Researcher: The target is the PadR N-terminal domain-containing transcription regulator from the TACK group.

Target sequence: MFHKPPVKGFFRLLVLDAIREEPLHGYEIMKRIGDELGCHPPSPGIIYPTLQFLENKEFVRSEKSGRRIVYRITEKGIRYLEENREKLRFLMEKADKMKIIRKMVPHDIFPLLEELASRYDRMTEEQRDEVRRAFWRLIQDLSRILGDLK

Starting binder: MTVEEAVELIRKIVERYGGDIDFAAFLIKGVLKRNPEKRDQILNRMLEDDDLAEYADEVLIFYGI

Here is the predicted structure of the unmutated complex.
Amino acid sequence: MFHKPPVKGFFRLLVLDAIREEPLHGYEIMKRIGDELGCHPPSPGIIYPTLQFLENKEFVRSEKSGRRIVYRITEKGIRYLEENREKLRFLMEKADKMKIIRKMVPHDIFPLLEELASRYDRMTEEQRDEVRRAFWRLIQDLSRILGDLK
Amino acid sequence: MTVEEAVELIRKIVERYGGDIDFAAFLIKGVLKRNPEKRDQILNRMLEDDDLAEYADEVLIFYGI
Repeated sequence: MFHKPPVKGFFRLLVLDAIREEPLHGYEIMKRIGDELGCHPPSPGIIYPTLQFLENKEFVRSEKSGRRIVYRITEKGIRYLEENREKLRFLMEKADKMKIIRKMVPHDIFPLLEELASRYDRMTEEQRDEVRRAFWRLIQDLSRILGDLK
Repeated sequence: MTVEEAVELIRKIVERYGGDIDFAAFLIKGVLKRNPEKRDQILNRMLEDDDLAEYADEVLIFYGI
């Protein structure tokens, strides 16, 4: 019987995949994930609890390597990755598309969007309409550019 | 706000706006950025909750928090 794959833990799946081929230190895992996603590495405060969760599931084993701890995938972890191969592929495809979009989108857009949200209640309705029109102009401009491609 | 209060607010965001995962994740990112010292704790709580884990994934993977 086919059962639904676990929905939660796409990030956990990514962490597990990072050590598929070789054991890594936590820092190396953080760097590899940041490189793979094309964004800021996840913090230690996210990575180490995630590794602990994976170790509790017996997907990962921690080992001492000199003065450092490395994390190694287990056979159970490898089987879990194989069972979720399609989800991992979908995740990587989406991440690749986001990398491409980030090449064109000014990084300043995200803080600007947050500032607009934080000030919404202090805006007049005319100011809110001005923001809406700015977004509509962006949509129109992008649609025109896309329409010009052959 | 406390971690519990932030997680409860995030639950309400998901309840109201969860049908649009990109918008819900954007709002959740705002909650996290306004509570930077509790960000990792909130995210870890979301990852443990079956109803919220998908949104934590979205924030971590695609919004680069």

Modeller: All structures and outcomes here are computed predictions, untested by experiment.

Researcher: What does glutamate in place of Ala53 do, in the binder's fourth helix?

Modeller: The starting binder has no reliable pose, so Ala53 has no known partners. With glutamate, the modelled interface improves. Glu53 forms a salt bridge with target Arg12 and hydrogen-bonds to the Gly9 backbone, probably providing an anchor that alanine cannot. This becomes the baseline.

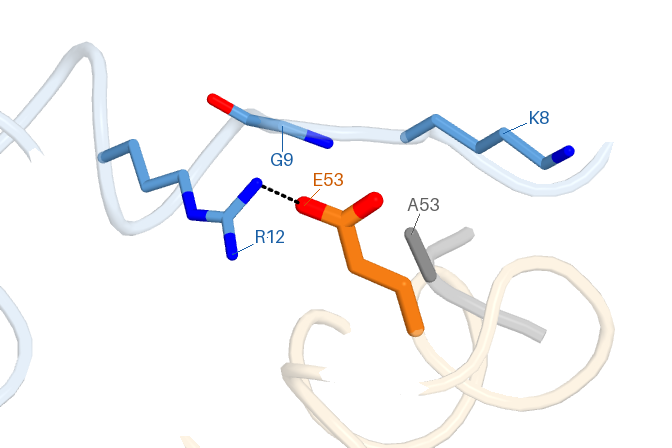
Glutamate in place of Ala53 near target Lys8, Gly9 and Arg12, with the old side chain gray, the new orange and target residues blue. In every panel, a dashed line is a polar contact in that particular model; some don't hold up in repeat predictions, and the text doesn't count them.

Researcher: And isoleucine in place of Leu27, tyrosine in place of Arg34 and arginine in place of Phe62?

Modeller: Leu27 and Arg34, in helix 2, graze target Ala117 and Ser118 respectively. Phe62 packs against target Leu91, Lys94 and Ala95, and its backbone hydrogen-bonds to Arg102. The mutant is far less likely to bind, by the model, and has no dependable pose. A positive charge may suit Phe62's site poorly, but the three effects cannot be separated.

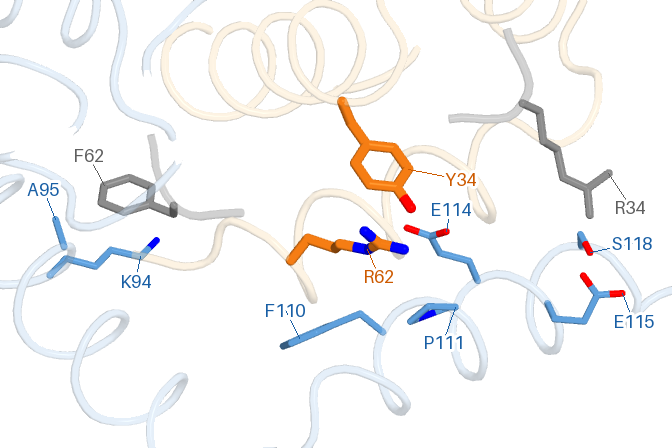
Arg62 and Tyr34 laid onto the earlier pose, near target Lys94, Ala95, Glu114 and Ser118.

Researcher: What about tryptophan in place of Gly19, methionine in place of Asp57 and tryptophan in place of Phe62?

Modeller: Gly19, in a loop, brushes target His3, and Phe62 sits as before. Asp57 hydrogen-bonds to the target backbone at Gly9, Phe10 and Phe11. The modelled interaction gets much weaker, with no settled pose. Methionine's side chain cannot replace those bonds, though either bulky tryptophan could also be responsible.

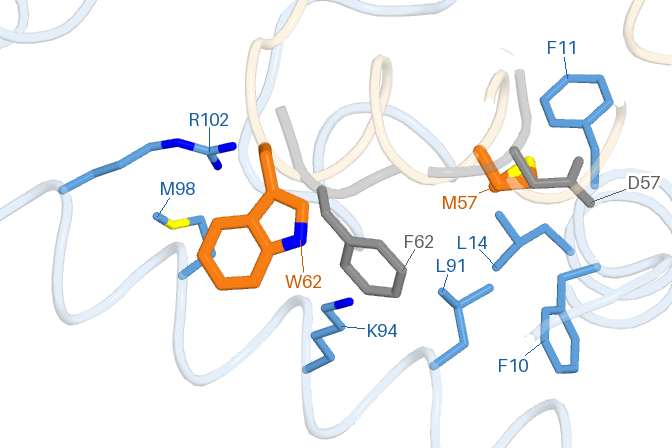
Trp62 and Met57 with target Phe10, Phe11, Leu91, Lys94 and Met98.

Researcher: Phenylalanine in place of Tyr55?

Modeller: Binder Tyr55, in helix 4, has no consistent target contact. The modelled interface deteriorates, and the pose becomes uncertain. Only a hydroxyl is removed, and the contacts do not explain why it matters.

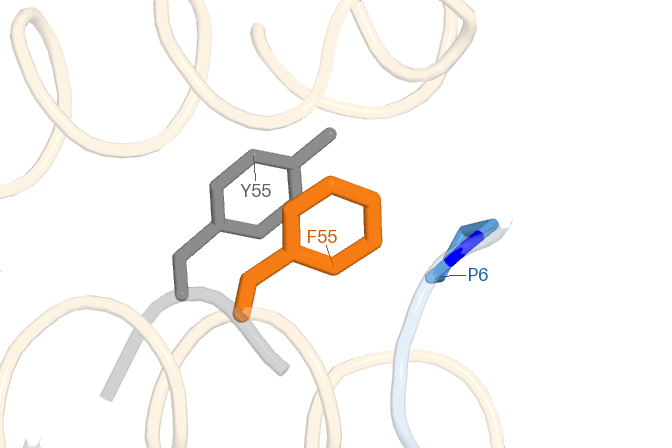
Phenylalanine in place of Tyr55, with target Pro6.

Researcher: How about methionine in place of Phe26, isoleucine in place of Leu60 and leucine in place of Tyr63?

Modeller: Phe26 rests on target Leu113, Leu60 on Phe11 and Ile46, and Tyr63 has no steady partner. By the model, this mutant is more likely to bind, so it is the new baseline. Ile60 keeps Phe11, while Met26 lightly touches Glu114 and Leu63 grazes Phe110. These nonpolar side chains may fit better together, but none can be credited alone.

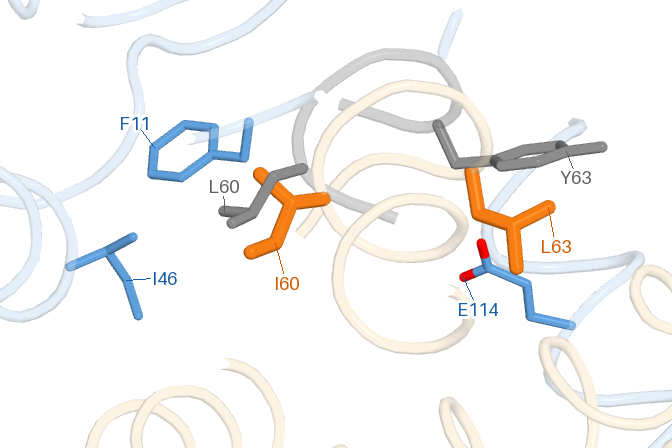
Ile60 and Leu63 with target Phe11, Ile46 and Glu114.

Researcher: Then glutamine in place of Ile60?

Modeller: Ile60 lies against target Phe11. The modelled interface deteriorates sharply and no reliable pose remains. Leucine and isoleucine both pack on that ring, suggesting that the position needs a hydrophobic side chain rather than a polar amide.

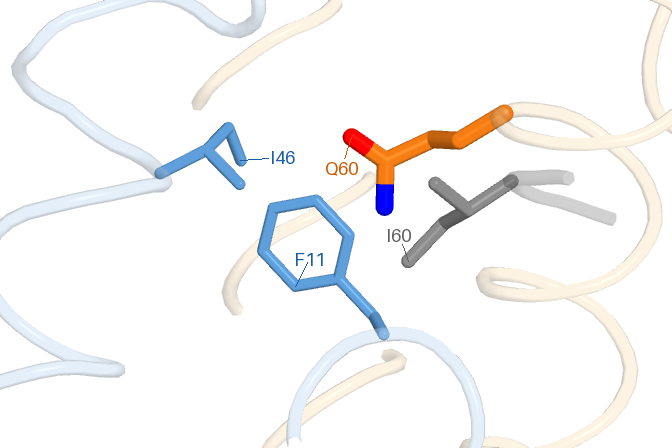
Glutamine in place of Ile60, with target Phe11 and Ile46.

Researcher: What happens with threonine in place of Leu27 and leucine in place of Glu54?

Modeller: Leu27 just reaches target Ala117, and Glu54 packs against Lys8. The modelled interaction is essentially unchanged, and the baseline stays. Both new residues keep those contacts, although binder Glu53 loses its bond to Gly9. Position 54 may rely on packing more than charge.

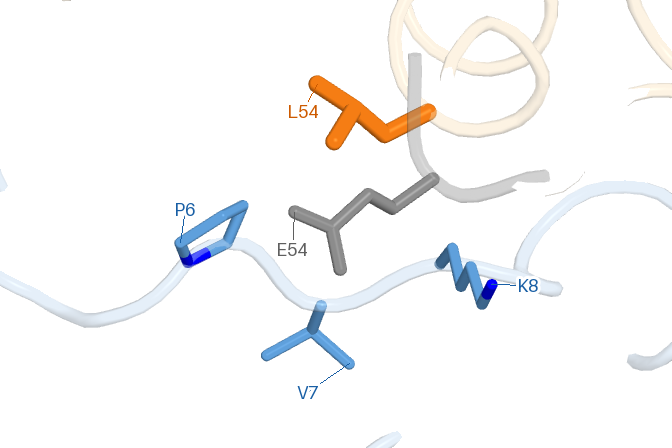
Leucine in place of Glu54, with target Pro6, Val7 and Lys8.

Researcher: Serine in place of Asp20, with valine in place of Ile61?

Modeller: Asp20, in a loop, has no lasting target contact; Ile61 packs on target Phe10, Phe11 and Leu37. The modelled interaction gets stronger, and both substitutions carry forward. Ser20 also lacks a partner, while Val61 keeps both phenylalanines and trades Leu37 for Leu91. Binder Met26 now packs on Phe110 and Leu113, and Arg34 forms a salt bridge with Glu114. The pair may let helix 2 settle closer.

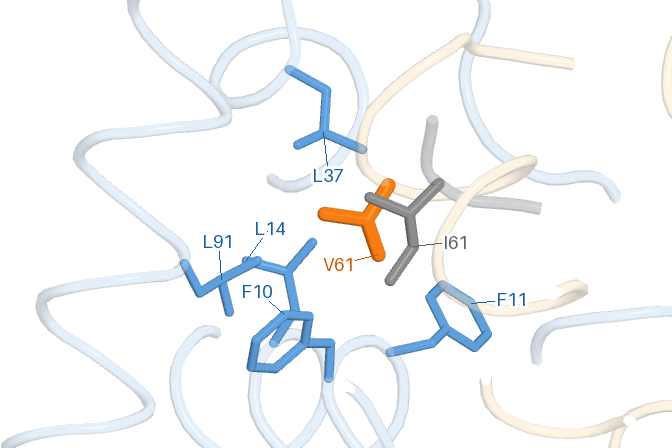
Valine in place of Ile61, with target Phe10, Phe11, Leu14, Leu37 and Leu91.

Researcher: What of tyrosine in place of Leu63, restoring the original residue?

Modeller: In this baseline, Leu63 packs against target Phe110. The mutant is less likely to bind, by the model. Tyr63 finds no steady partner, so the smaller leucine probably fits that hydrophobic spot better.

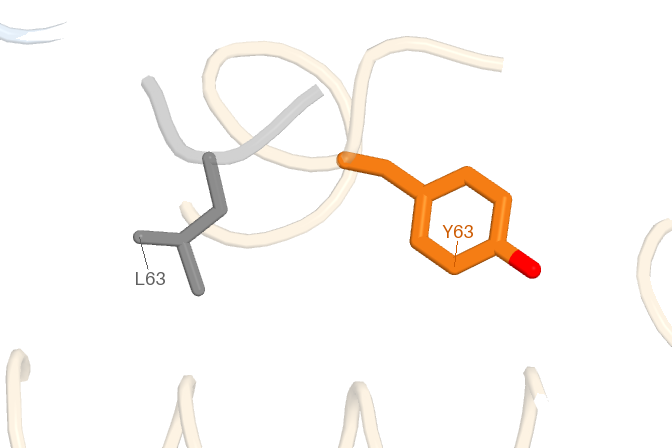
Tyrosine in place of Leu63, with the old binder laid onto the new pose and no target residue near enough to draw.

Researcher: Aspartate in place of Glu53?

Modeller: Glu53 leans on target Lys8 and forms its salt bridge with Arg12. The modelled interaction gets weaker. Asp53 pairs with Lys8 instead; one carbon shorter, it apparently cannot reach Arg12 well.

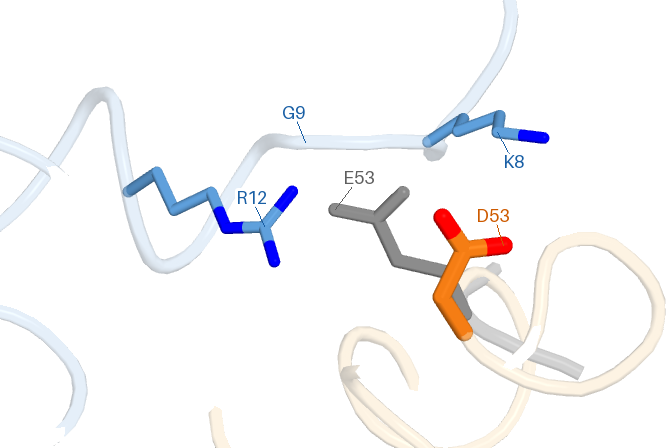
Aspartate in place of Glu53, with target Lys8, Gly9 and Arg12.

Researcher: And arginine in place of Glu53?

Modeller: Starting from those same Lys8 and Arg12 contacts, the modelled interface deteriorates. Arg53 packs against target Arg12, bringing like charges together, and binder Asp50 loses a backbone hydrogen bond with Lys8. The position seems to need both length and negative charge.

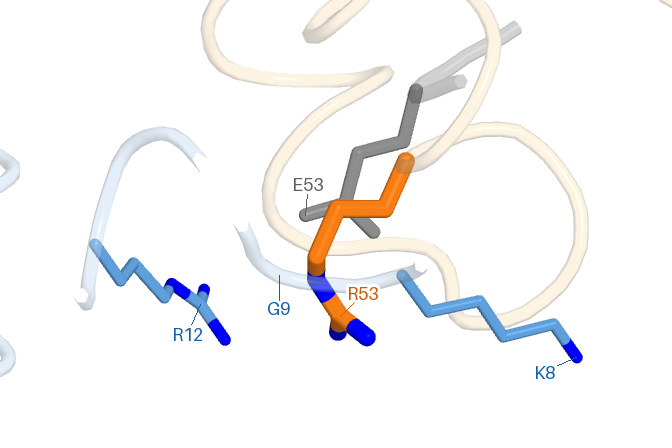
Arginine in place of Glu53, with target Lys8, Gly9 and Arg12.

Researcher: What does glutamine in place of Asp57 do?

Modeller: Asp57 packs on target Gly9 and Phe10 and hydrogen-bonds to the backbone from Gly9 to Phe11. Binding becomes far less likely, by the model. Gln57 keeps these contacts and adds a bond to Val7, while binder Val61 loses Leu91. That hardly explains so large a drop. Perhaps a short, charged carboxylate suits the backbone amides at this helix's start better than a longer, neutral group.

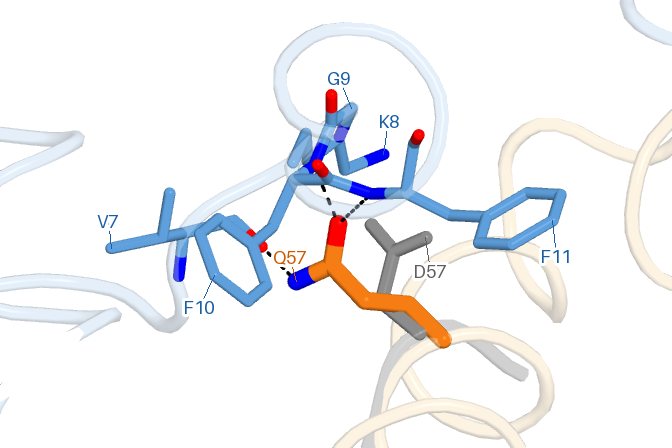
Glutamine in place of Asp57, with target Val7 through Phe11.

Researcher: Histidine in place of Leu27?

Modeller: Leu27 now packs on target Leu113, Glu114 and Ala117. The model finds the mutant about as likely to bind, and leucine stays. His27 only skims Glu114, and binder Val61 loses Leu91. As with threonine, position 27 appears tolerant.

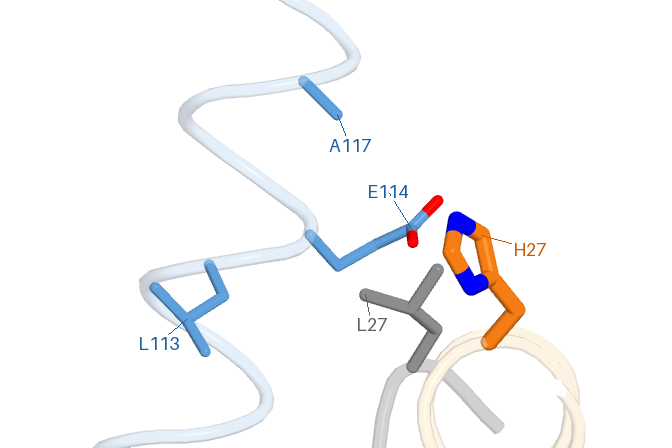
Histidine in place of Leu27, with target Leu113, Glu114 and Ala117.

Researcher: How does glutamate in place of Asp22 fare?

Modeller: Asp22, in helix 2, forms a salt bridge with target Lys94. The modelled interface improves, making this the baseline. Glu22 forms the same bridge; its extra reach may ease the geometry, though the contacts show no difference.

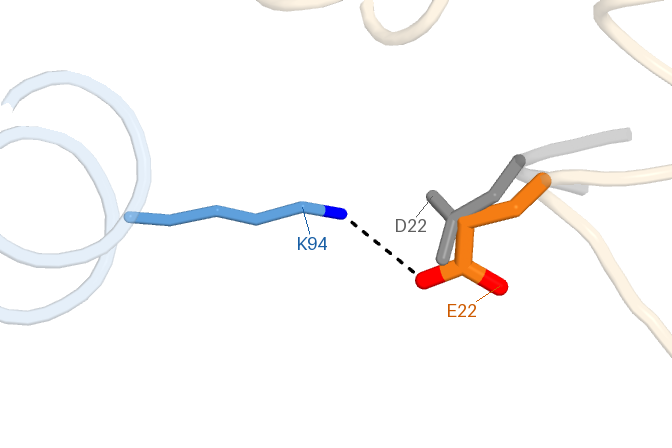
Glutamate in place of Asp22, with target Lys94.

Researcher: What about leucine in place of Glu22, arginine in place of Leu43 and leucine in place of Asn44?

Modeller: Glu22 pairs with target Lys94. In helix 3, Leu43 packs on target Ile46, while Asn44 hydrogen-bonds to the Gly45 backbone and touches Pro49. The modelled interaction gets much weaker. Leu22 has no steady partner, Arg43 still meets Ile46, and Leu44 packs on Ile46 and Pro49 without the hydrogen bond. Binder Asp57 also loses its bond to Gly9. The lost polar contacts are plausible causes, but no substitution is isolated.

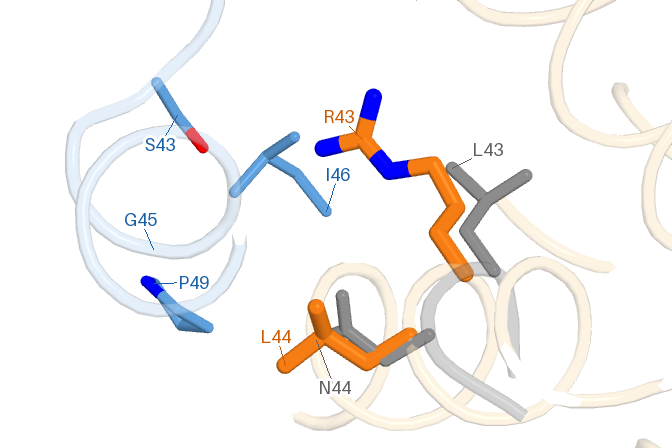
Leu44 and Arg43 with target Ser43, Gly45, Ile46 and Pro49.

Researcher: Arginine in place of Leu47, together with aspartate in place of Glu53?

Modeller: Leu47's backbone hydrogen-bonds to target Arg12, and Glu53 engages Lys8, Gly9 and Arg12. The modelled interface deteriorates greatly. Arg47 hydrogen-bonds to Thr50 and the Ile46 backbone but sits near the like-charged Arg12. Asp53 only grazes Lys8 and Arg12, and binder Asp57 loses its bond to Phe11. Aspartate was unfavorable alone, and repulsion probably adds to the cost.

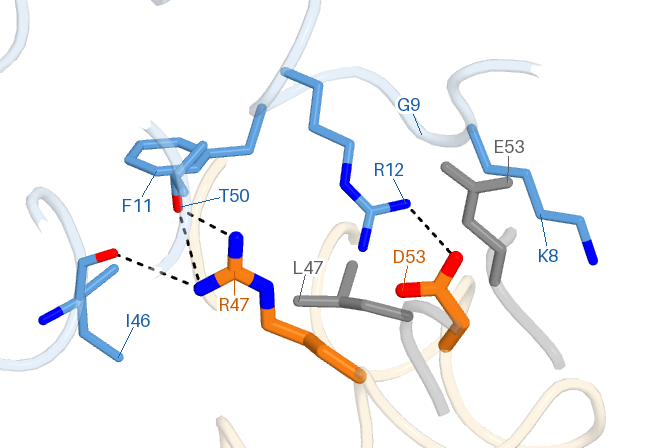
Arg47 and Asp53 with target Lys8, Arg12, Ile46 and Thr50.

Researcher: And leucine in place of Ile21, with glutamate in place of Asp51?

Modeller: Ile21 brushes target Val7, and Asp51, in a loop, has no steady partner. The modelled interaction gets stronger, and both are kept. Leu21 packs against Val7, while Glu51 remains unpartnered. Binder Phe62 also gains Val7, and Asp57 gains Lys8 but loses Phe10. Closer packing around Val7 may be the reason, though neither substitution appears alone.

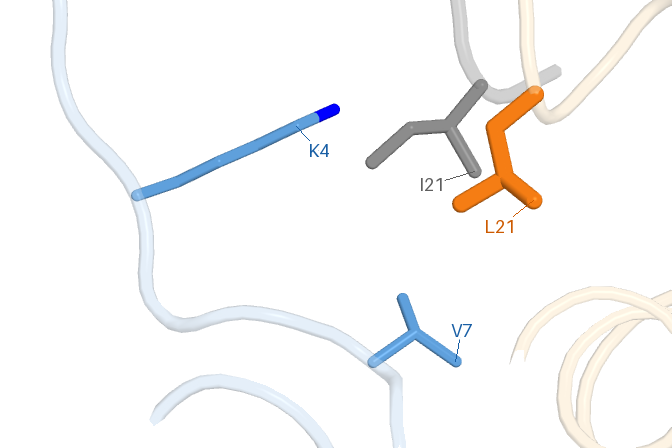
Leucine in place of Ile21, with target Lys4 and Val7.

Researcher: Which design is best overall?

Modeller: That last mutant, which has a confidently predicted interface and is far more likely to bind than the start, by the model.

Final binder: MTVEEAVELIRKIVERYGGSLEFAAMLIKGVLKRNPEKRDQILNRMLEDDELEEYADEVIVFLGI

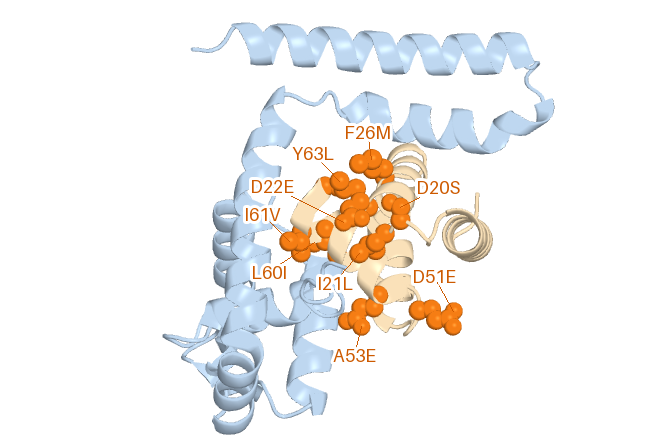
The final complex, with the target pale blue, the binder pale orange and side chains differing from the start as orange spheres.

Researcher: What does this target want from a binder?

Modeller: The predictions favor acidic residues facing its basic ones: glutamate at binder position 53 for Arg12, and at 22 for Lys94 and, in the final design, Lys4. They also favor aspartate at 57 against the target backbone around Gly9 and Phe11.

Hydrophobic side chains carry much of the rest: binder Ile60 and Val61 on target Phe11, Phe62 among Phe10, Leu91 and Met98, Leu21 on Val7, and Met26 and Leu63 on Phe110. Evidence is most direct at 60 and 63, since the others change only in combination. Positions 27 and 54 look flexible.

The predictions argue against positive charge beside target Arg12, shortening binder Glu53, glutamine at 57 or 60, tyrosine at 63, and removing the hydroxyl of Tyr55.